Substitutions in a minibinder against a heme-binding protein

The target is a heme-binding protein from Pseudomonadota.

Target sequence: MSSKPVLTLDDARRIAAAAETEAQANGWKVTIAVADDGGHLLYLQRTHDTKFGSVETAIMKAHAAVAFQYATKDSETAVQTGRLIHLALPGVIPAEGGVPLLRDGVVIGGLGISGVRATQDGQIAAAGAAAL

Starting binder: GPDDLLEKALEDGDVAAMSDLMKLQAKIDGEEPPAEQAARKARFLAGLTPEQRRRYITRVEEQRRLAQRFGEYDLLPVYDRALRELR

Predicted structure:
């Protein structure tokens, strides 16, 4: 049985820095949340003046991405195409911005972004995840 | 179908099963035509027991309330559409 890679705090800082760079390049203010493979918050960063509620939403997106090993955009798409059961699943949020963090095909954490439109949150999340 | 299995996983609180089934649904749904999407949704709604329908409405109402509270206003039309179809 292979050992599972561990997402470190240094990894989380690097991911958040890349996400922050993308946000800044576009003038977007966001909360960035990184969760470990148990779904526990490892790192949280909020640009001041980020819209109300973004902290809770970013954490929720990061947690959902780990718990379901599934980008939150996929739940958004599922609902859009009529899979309404996704709206009943505990902890699922049908809004782009949460992505699993992978090493060697294994989910080792989650990244959640909130503060701007869902597609913009997703763009930031992709930039952050790419820095892993 | 996949919704039935996902409903069972939900009733059992089996998060690992929920995750596997969500991935399976995504794979199945890949290039599903719009007419098939509509038919699938109609079957899902028609197949809900009154108890399941009430549970789904309650959960969507809770999520809508949180979206309103947290300023996630883009989600409100998603939840409102779902409530119109469930009610």
């Amino acid at each position: 049985m292979s050992s599972k890679p561990v997402l470190t705090l240094d990894d989380a800082r690097r991911i958040a820095a890349a996400a922050e760079t993308e946000a800044q390049a576009n003038g977007w203010k966001v909360t960035i949340a990184v969760a470990d493979d148990g779904g526990h918050l490892l790192y949280l960063q909020r640009t001041h003046d980020t819209k109300f509620g973004s902290v809770e939403t970013a954490i929720m997106k990061a947690h959902a991405a780990v718990a379901f090993q599934y980008a939150t955009k996929d739940s958004e798409t599922a609902v859009q195409t009529g899979r309404l059961i996704h709206l009943a699943l505990p902890g699922v949020i049908p809004a782009e911005g949460g992505v699993p963090l992978l090493r060697d095909g294994v989910v080792i954490g989650g990244l959640g972004i909130s503060g701007v439109r869902a597609t913009q949150d997703g763009q930031i999340a992709a930039a952050g995840a790419a820095a892993l | 179908g996949p919704d039935d299995l996902l409903e069972k996983a939900l009733e059992d609180g089996d998060v690992a099963a929920m995750s596997d089934l969500m991935k399976l649904q995504a794979k199945i749904d890949g290039e599903e035509p719009p007419a098939e999407q509509a038919a699938r949704k109609a079957r899902f709604l028609a197949g809900l027991t009154p108890e399941q329908r009430r549970r789904y409405i309650t959960r969507v109402e809770e999520q809508r309330r949180l979206a309103q509270r947290f300023g996630e206003y883009d989600l409100l039309p998603v939840y409102d559409r779902a409530l119109r179809e469930l009610r």

Every structure described here, and every gain, loss or lack of change in binding, is computed rather than measured.

1. In silico, changing the binder's Lys23 to Arg and Lys41 to Tyr should lower affinity for the target. Arg23 stays against target Gln69 but trades the hydrogen bond to it for one to the backbone of target Phe68. Tyr41 meets the same target residues as the lysine, Gly82 and Leu84. Elsewhere, binder Arg59 loses its hydrogen bond to the target backbone at Ala88. The starting design remains the parent.

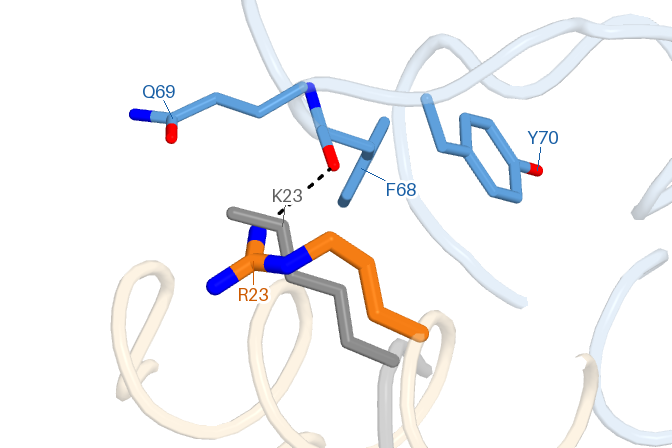
Lys23 to Arg, with the old side chain gray, the new one orange, and target Phe68, Gln69 and Tyr70 blue. In every panel, a dashed line is a polar contact in that particular model; the text follows the consensus of the predictions, so the two can differ.

2. Taken on its own, Val78 to Ile appears to be binding-neutral in the model. This helix 5 position only grazes target Val79, and the extra carbon adds just a glancing contact with target Pro94. The parent keeps valine.

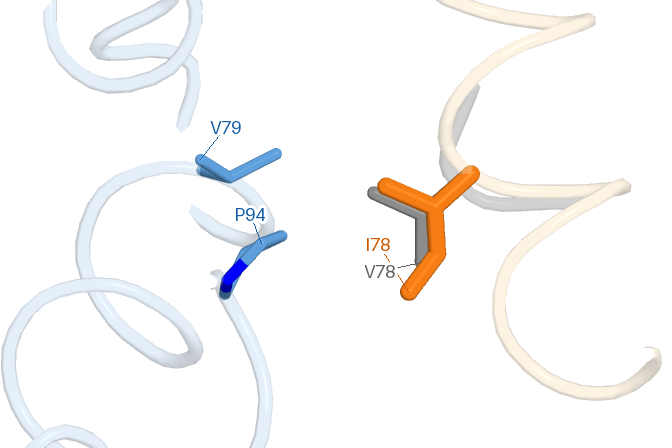
Val78 to Ile, beside target Val79 and Pro94.

3. With Ala82 to Leu and Glu85 to Asp, the binder is predicted to hold the target less avidly. On helix 5, Leu82 reaches target Leu84, while the shorter Asp85 gives up a faint contact with that residue. Binder Tyr56 and Arg59 lose contacts with target Ala88, which may outweigh the new leucine pairing. Neither substitution is kept.

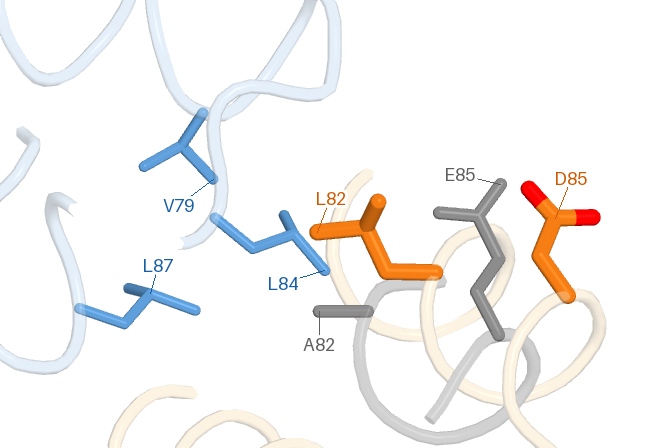
Ala82 to Leu and Glu85 to Asp, with target Val79, Leu84 and Leu87.

4. For the variant with Gln25 to Ala and Arg40 to Gly, the modelled interface binds far worse. Ala25 still touches target Arg83 but cannot hydrogen-bond to target His86. On helix 3, Arg40 lies along target Arg83, despite their like charges, and hydrogen-bonds to the backbone of target Thr81. Glycine does neither and may also loosen the helix. The parent stands.

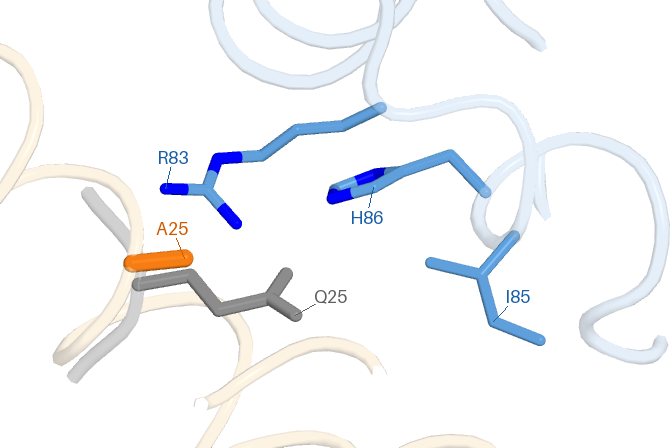
Gln25 to Ala, with target Arg83, Ile85 and His86.

5. In silico, Met18 to Gln, Lys23 to His and Gln25 to Ala, all on helix 2, should raise affinity. His23 hydrogen-bonds to the backbone of target Gln69 and adds contact with target Tyr70, whereas Gln18 only brushes target Phe68 and Leu89, which methionine covers. No single substitution can take the credit, but Ala25 is tolerated here, casting suspicion on Gly40 in step 4. This design becomes the parent.

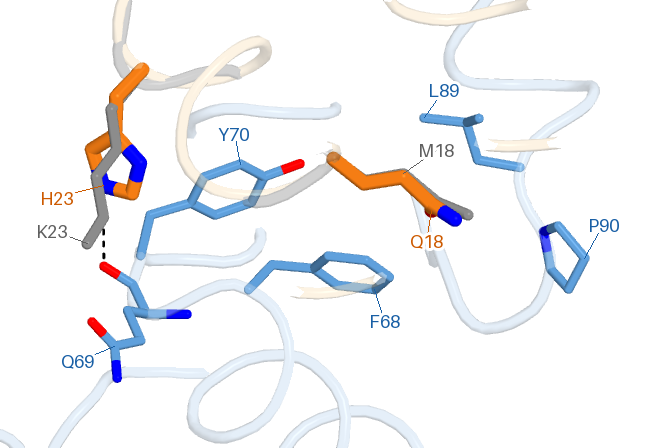
Lys23 to His and Met18 to Gln, with target Phe68, Gln69, Tyr70, Leu89 and Pro90.

6. Taken together, Glu7 to Arg and Leu45 to Met appear to disfavor binding strongly in the prediction. Arg7, like the glutamate, hardly reaches target Ile85, and Met45 sits more loosely against target Leu84 than leucine does. These small shifts do not explain so large a loss. Both substitutions are dropped.

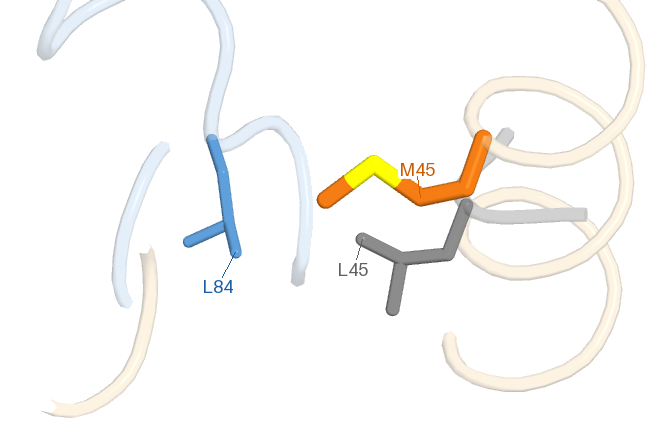
Leu45 to Met, beside target Leu84.

7. With Gln18 to Thr, Gln37 to Lys and Glu72 to Leu, the binder is expected to bind far less avidly. Thr18 settles against target Phe68 and Leu89, but Lys37 nearly leaves target Thr81. In the binder's loop, Leu72 still touches target Thr57 but cannot make the glutamate's hydrogen bonds to target Thr57 and Ser114, a plausible part of the cost. The parent is unchanged.

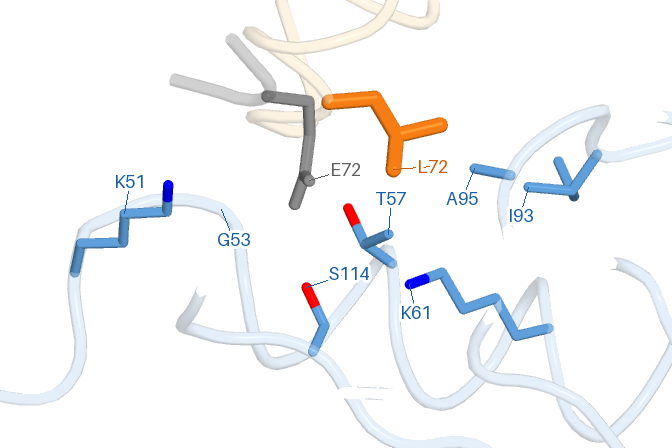
Glu72 to Leu, among target residues including Lys51, Thr57 and Ser114.

8. For the variant with Phe44 to Val, Leu75 to Gln and Tyr79 to Gln, computed binding is far worse. Val44 keeps target Leu84 but loses Ile85. In the parent's helix 5, Leu75 and Tyr79 between them cover target Leu87, Pro94 and Ala95, whereas neither glutamine holds a lasting contact. Uncovering this nonpolar surface is the likely penalty, and the variant is discarded.

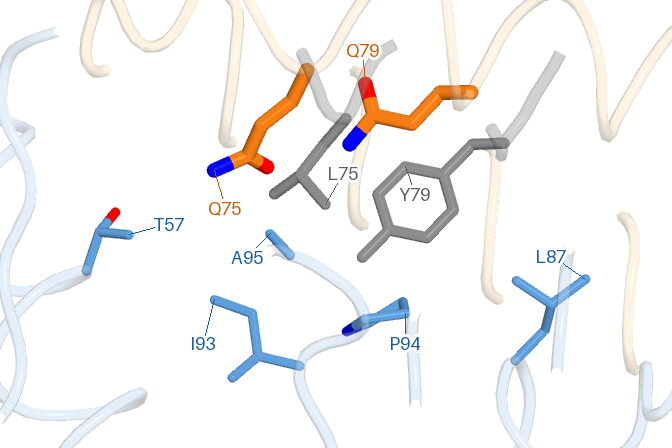
Leu75 to Gln and Tyr79 to Gln, with target Thr57, Leu87, Ile93, Pro94 and Ala95.

9. In silico, Glu7 to Trp with Arg40 to Gly should lower affinity sharply. Trp7 makes fuller contact with target Ile85, but Gly40 forfeits the hydrogen bonds to the target backbone at Thr81 and Gly82, along with the contact with target Arg83. Gly40 again accompanies a large loss, and the pair is not kept.

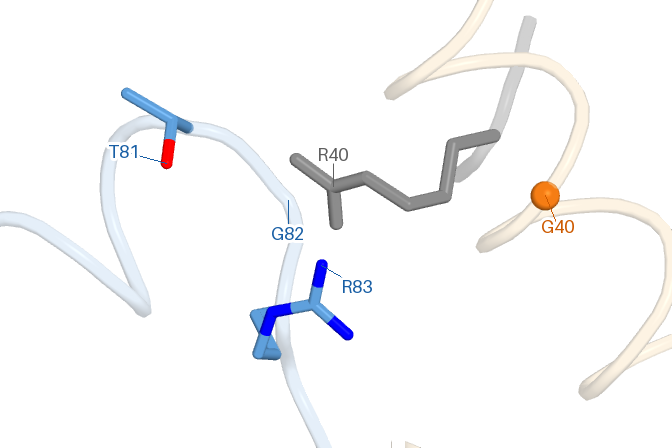
Arg40 to Gly, with target Thr81, Gly82 and Arg83.

10. Taken on its own, Glu7 to Trp is predicted to favor binding. Where glutamate only skims target Ile85, the indole extends from helix 1 over target Ile85 and Ala88, a nonpolar patch that probably suits a ring better than a charge. This also points to Gly40 as the liability in step 9. Trp7 joins the parent.

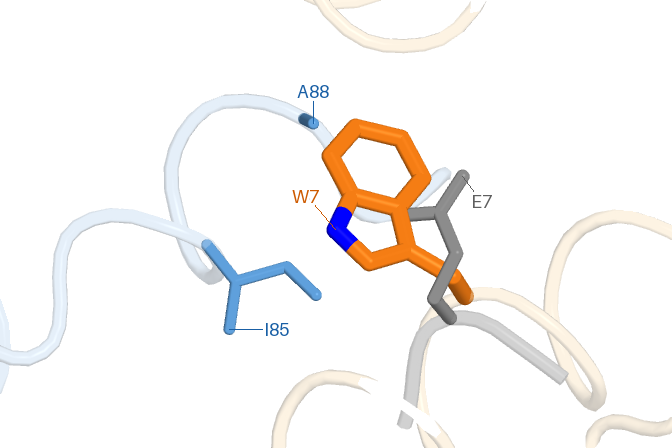
Glu7 to Trp, with target Ile85 and Ala88.

11. With Ala25 to Glu, Gln37 to His and Arg40 to Thr, the modelled binder may well bind far less avidly. Glu25 gains a salt bridge to target Arg83, and His37 preserves contact with target Thr81. Thr40 still touches target Arg83 but lacks the hydrogen bond to the Thr81 backbone, suggesting that arginine's reach matters. Nothing is carried forward.

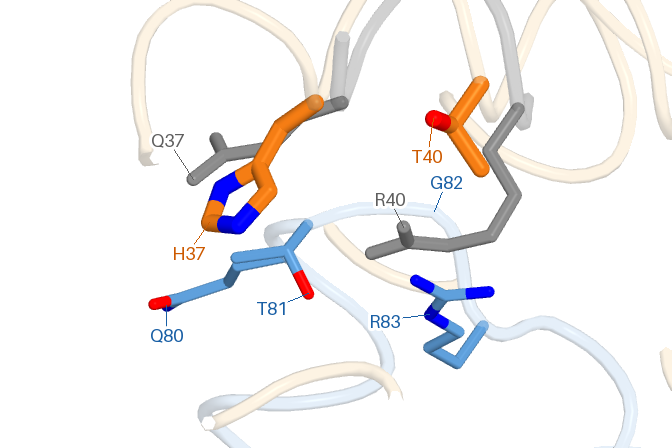
Arg40 to Thr and Gln37 to His, with target Gln80, Thr81, Gly82 and Arg83.

12. For the variant with Leu45 to Met and Gly71 to Ser, the predicted interface binds about as before. Met45 again eases off target Leu84, and Ser71 retains the loop's backbone hydrogen bond to target Lys51. Since methionine is tolerated here, Arg7 is the likelier cause of the loss in step 6. The parent stays.

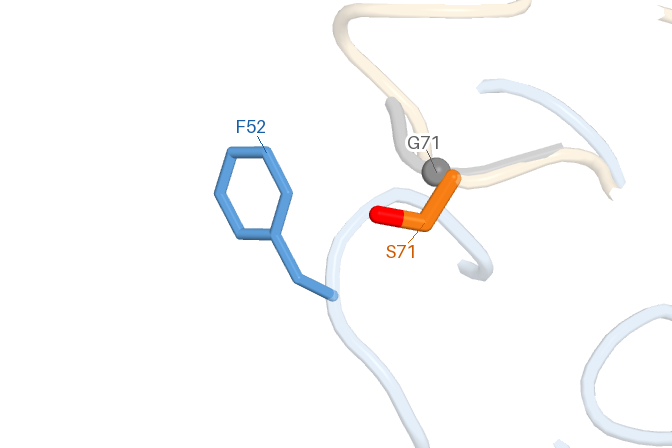
Gly71 to Ser, beside target Phe52.

13. In silico, Gln63 to Lys and Phe70 to Leu, both on helix 4, should raise affinity. Gln63 only brushes target Met60, but Lys63 runs along target Leu87 and hydrogen-bonds to the backbone of target Leu89 and Val92, whose carbonyls should suit its amine. Leu70 keeps the ring's contacts with target Gly53 and Glu56. The lysine looks the likelier contributor, though it is not tested alone. Both enter the parent.

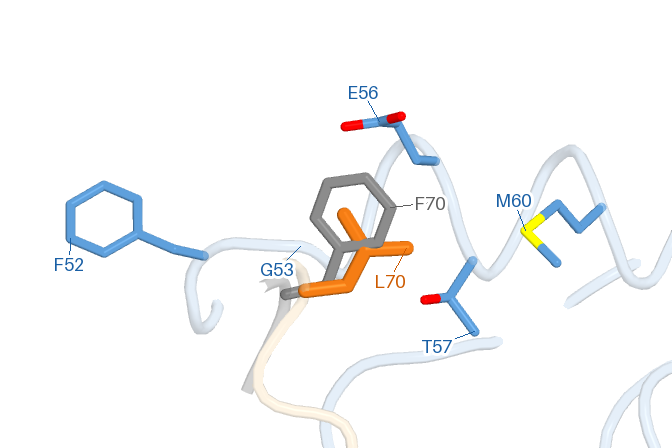
Phe70 to Leu, with target Phe52, Gly53, Glu56, Thr57 and Met60.

14. Taken on its own, Ile28 to Val appears neutral for computed binding. Neither side chain makes a persistent contact with the target from this helix 2 position, so there is presumably little to lose. Isoleucine stays.

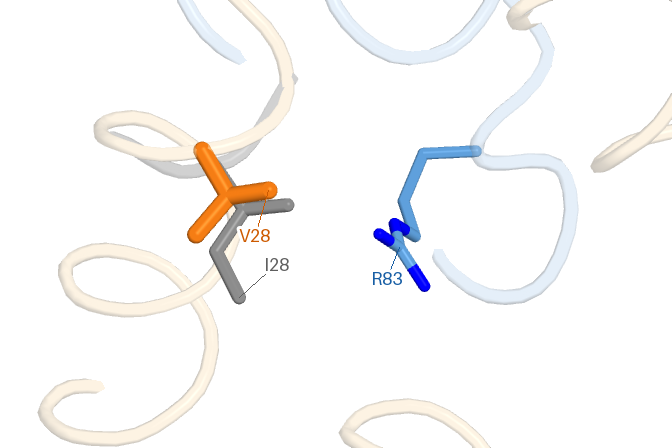
Ile28 to Val, with target Arg83.

15. With Gly71 to Glu, the binder is expected to bind much as before. Glycine lightly touches target Lys51, while glutamate leans on target Phe52 without evident benefit. As with serine, the loop seems to accept a side chain without needing one. The parent keeps glycine.

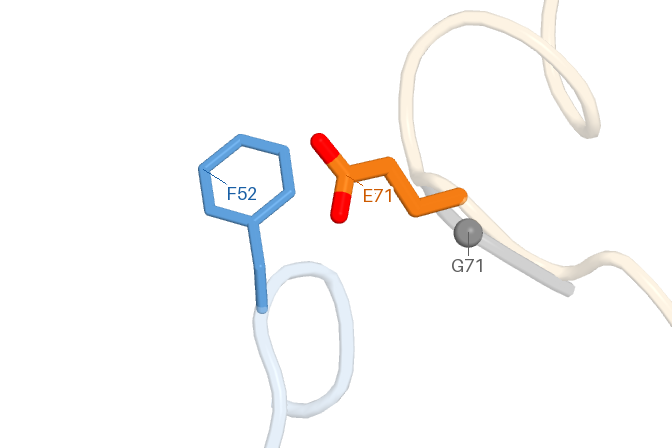
Gly71 to Glu, beside target Phe52.

16. For the Glu72 to Phe variant, the modelled interface binds worse. The ring rests against target Thr57 and Lys61, but the hydrogen bonds to target Thr57 and Ser114 vanish, as with leucine in step 7. This lone substitution suggests that nonpolar bulk cannot replace a partner for those hydroxyls. Glu72 is retained.

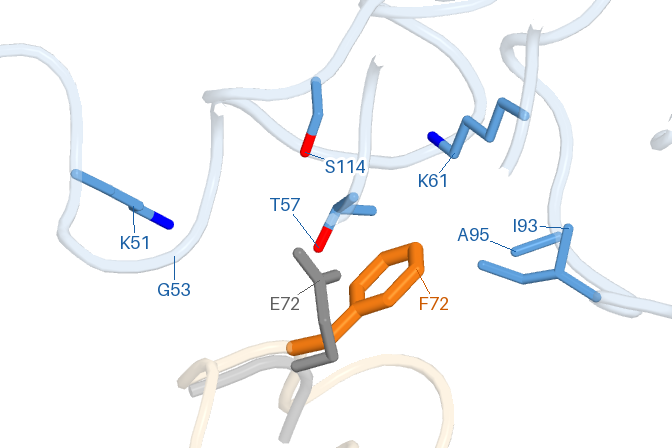
Glu72 to Phe, among target residues including Thr57, Lys61 and Ser114.

17. In silico, Met22 to Arg, Tyr56 to Phe and Leu70 to Phe should lower affinity greatly. Met22 nestles among target Phe68, Tyr70, His86 and Leu89; arginine keeps only Phe68, perhaps because its charge fits poorly in that largely nonpolar site. Phe56 exchanges target Leu87 for Ile85, and Phe70 exchanges target Gly53 for Met60. Their shares cannot be separated, and none is kept.

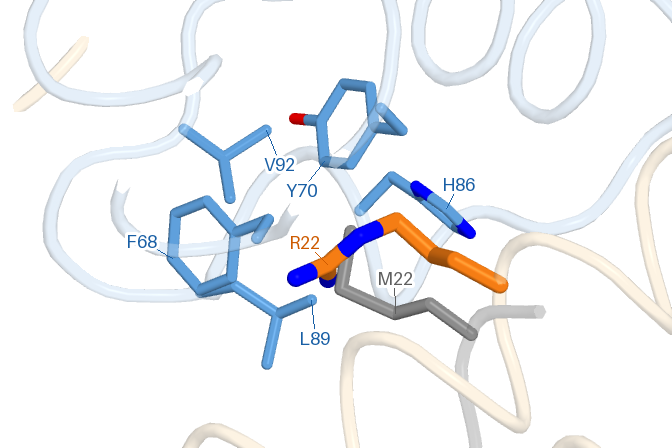
Met22 to Arg, with target Phe68, Tyr70, His86, Leu89 and Val92.

The best design is the one from step 13, predicted to bind far better than the start. It carries Glu7 to Trp, Met18 to Gln, Lys23 to His, Gln25 to Ala, Gln63 to Lys and Phe70 to Leu.

Final binder: GPDDLLWKALEDGDVAAQSDLMHLAAKIDGEEPPAEQAARKARFLAGLTPEQRRRYITRVEEKRRLAQRLGEYDLLPVYDRALRELR

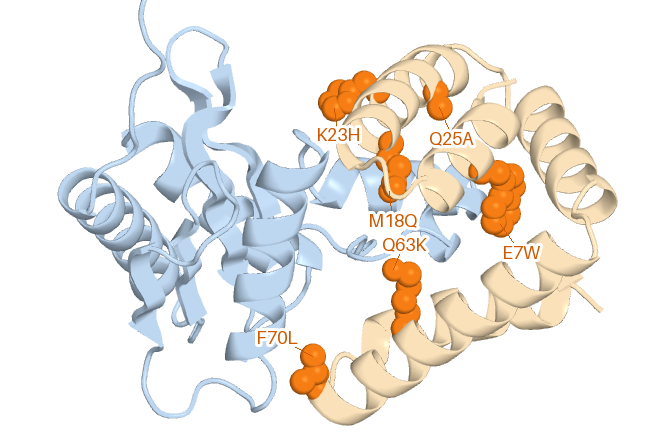
The final complex, with the target pale blue, the binder pale orange and the side chains that differ from the start as orange spheres.

The predictions favor a binder that covers the target's nonpolar surface from Leu84 to Ala95 with large hydrophobic side chains. Binder Trp7 has the most direct support, while the case for Met22, Phe44, Leu75 and Tyr79 rests on grouped substitutions. Around that surface they favor polar groups that reach specific partners: binder Arg40 to the target backbone at Thr81, and binder Glu72 to target Thr57 and Ser114. Binder Lys63 and His23 also hydrogen-bond to the target backbone, each as part of a favorable combination.

The substitutions tried at binder positions 28, 71 and 78 make little predicted difference. The models argue against shortening Arg40 or making position 72 nonpolar and, less directly, against arginine at 7 or 22 and glutamine at 75 and 79.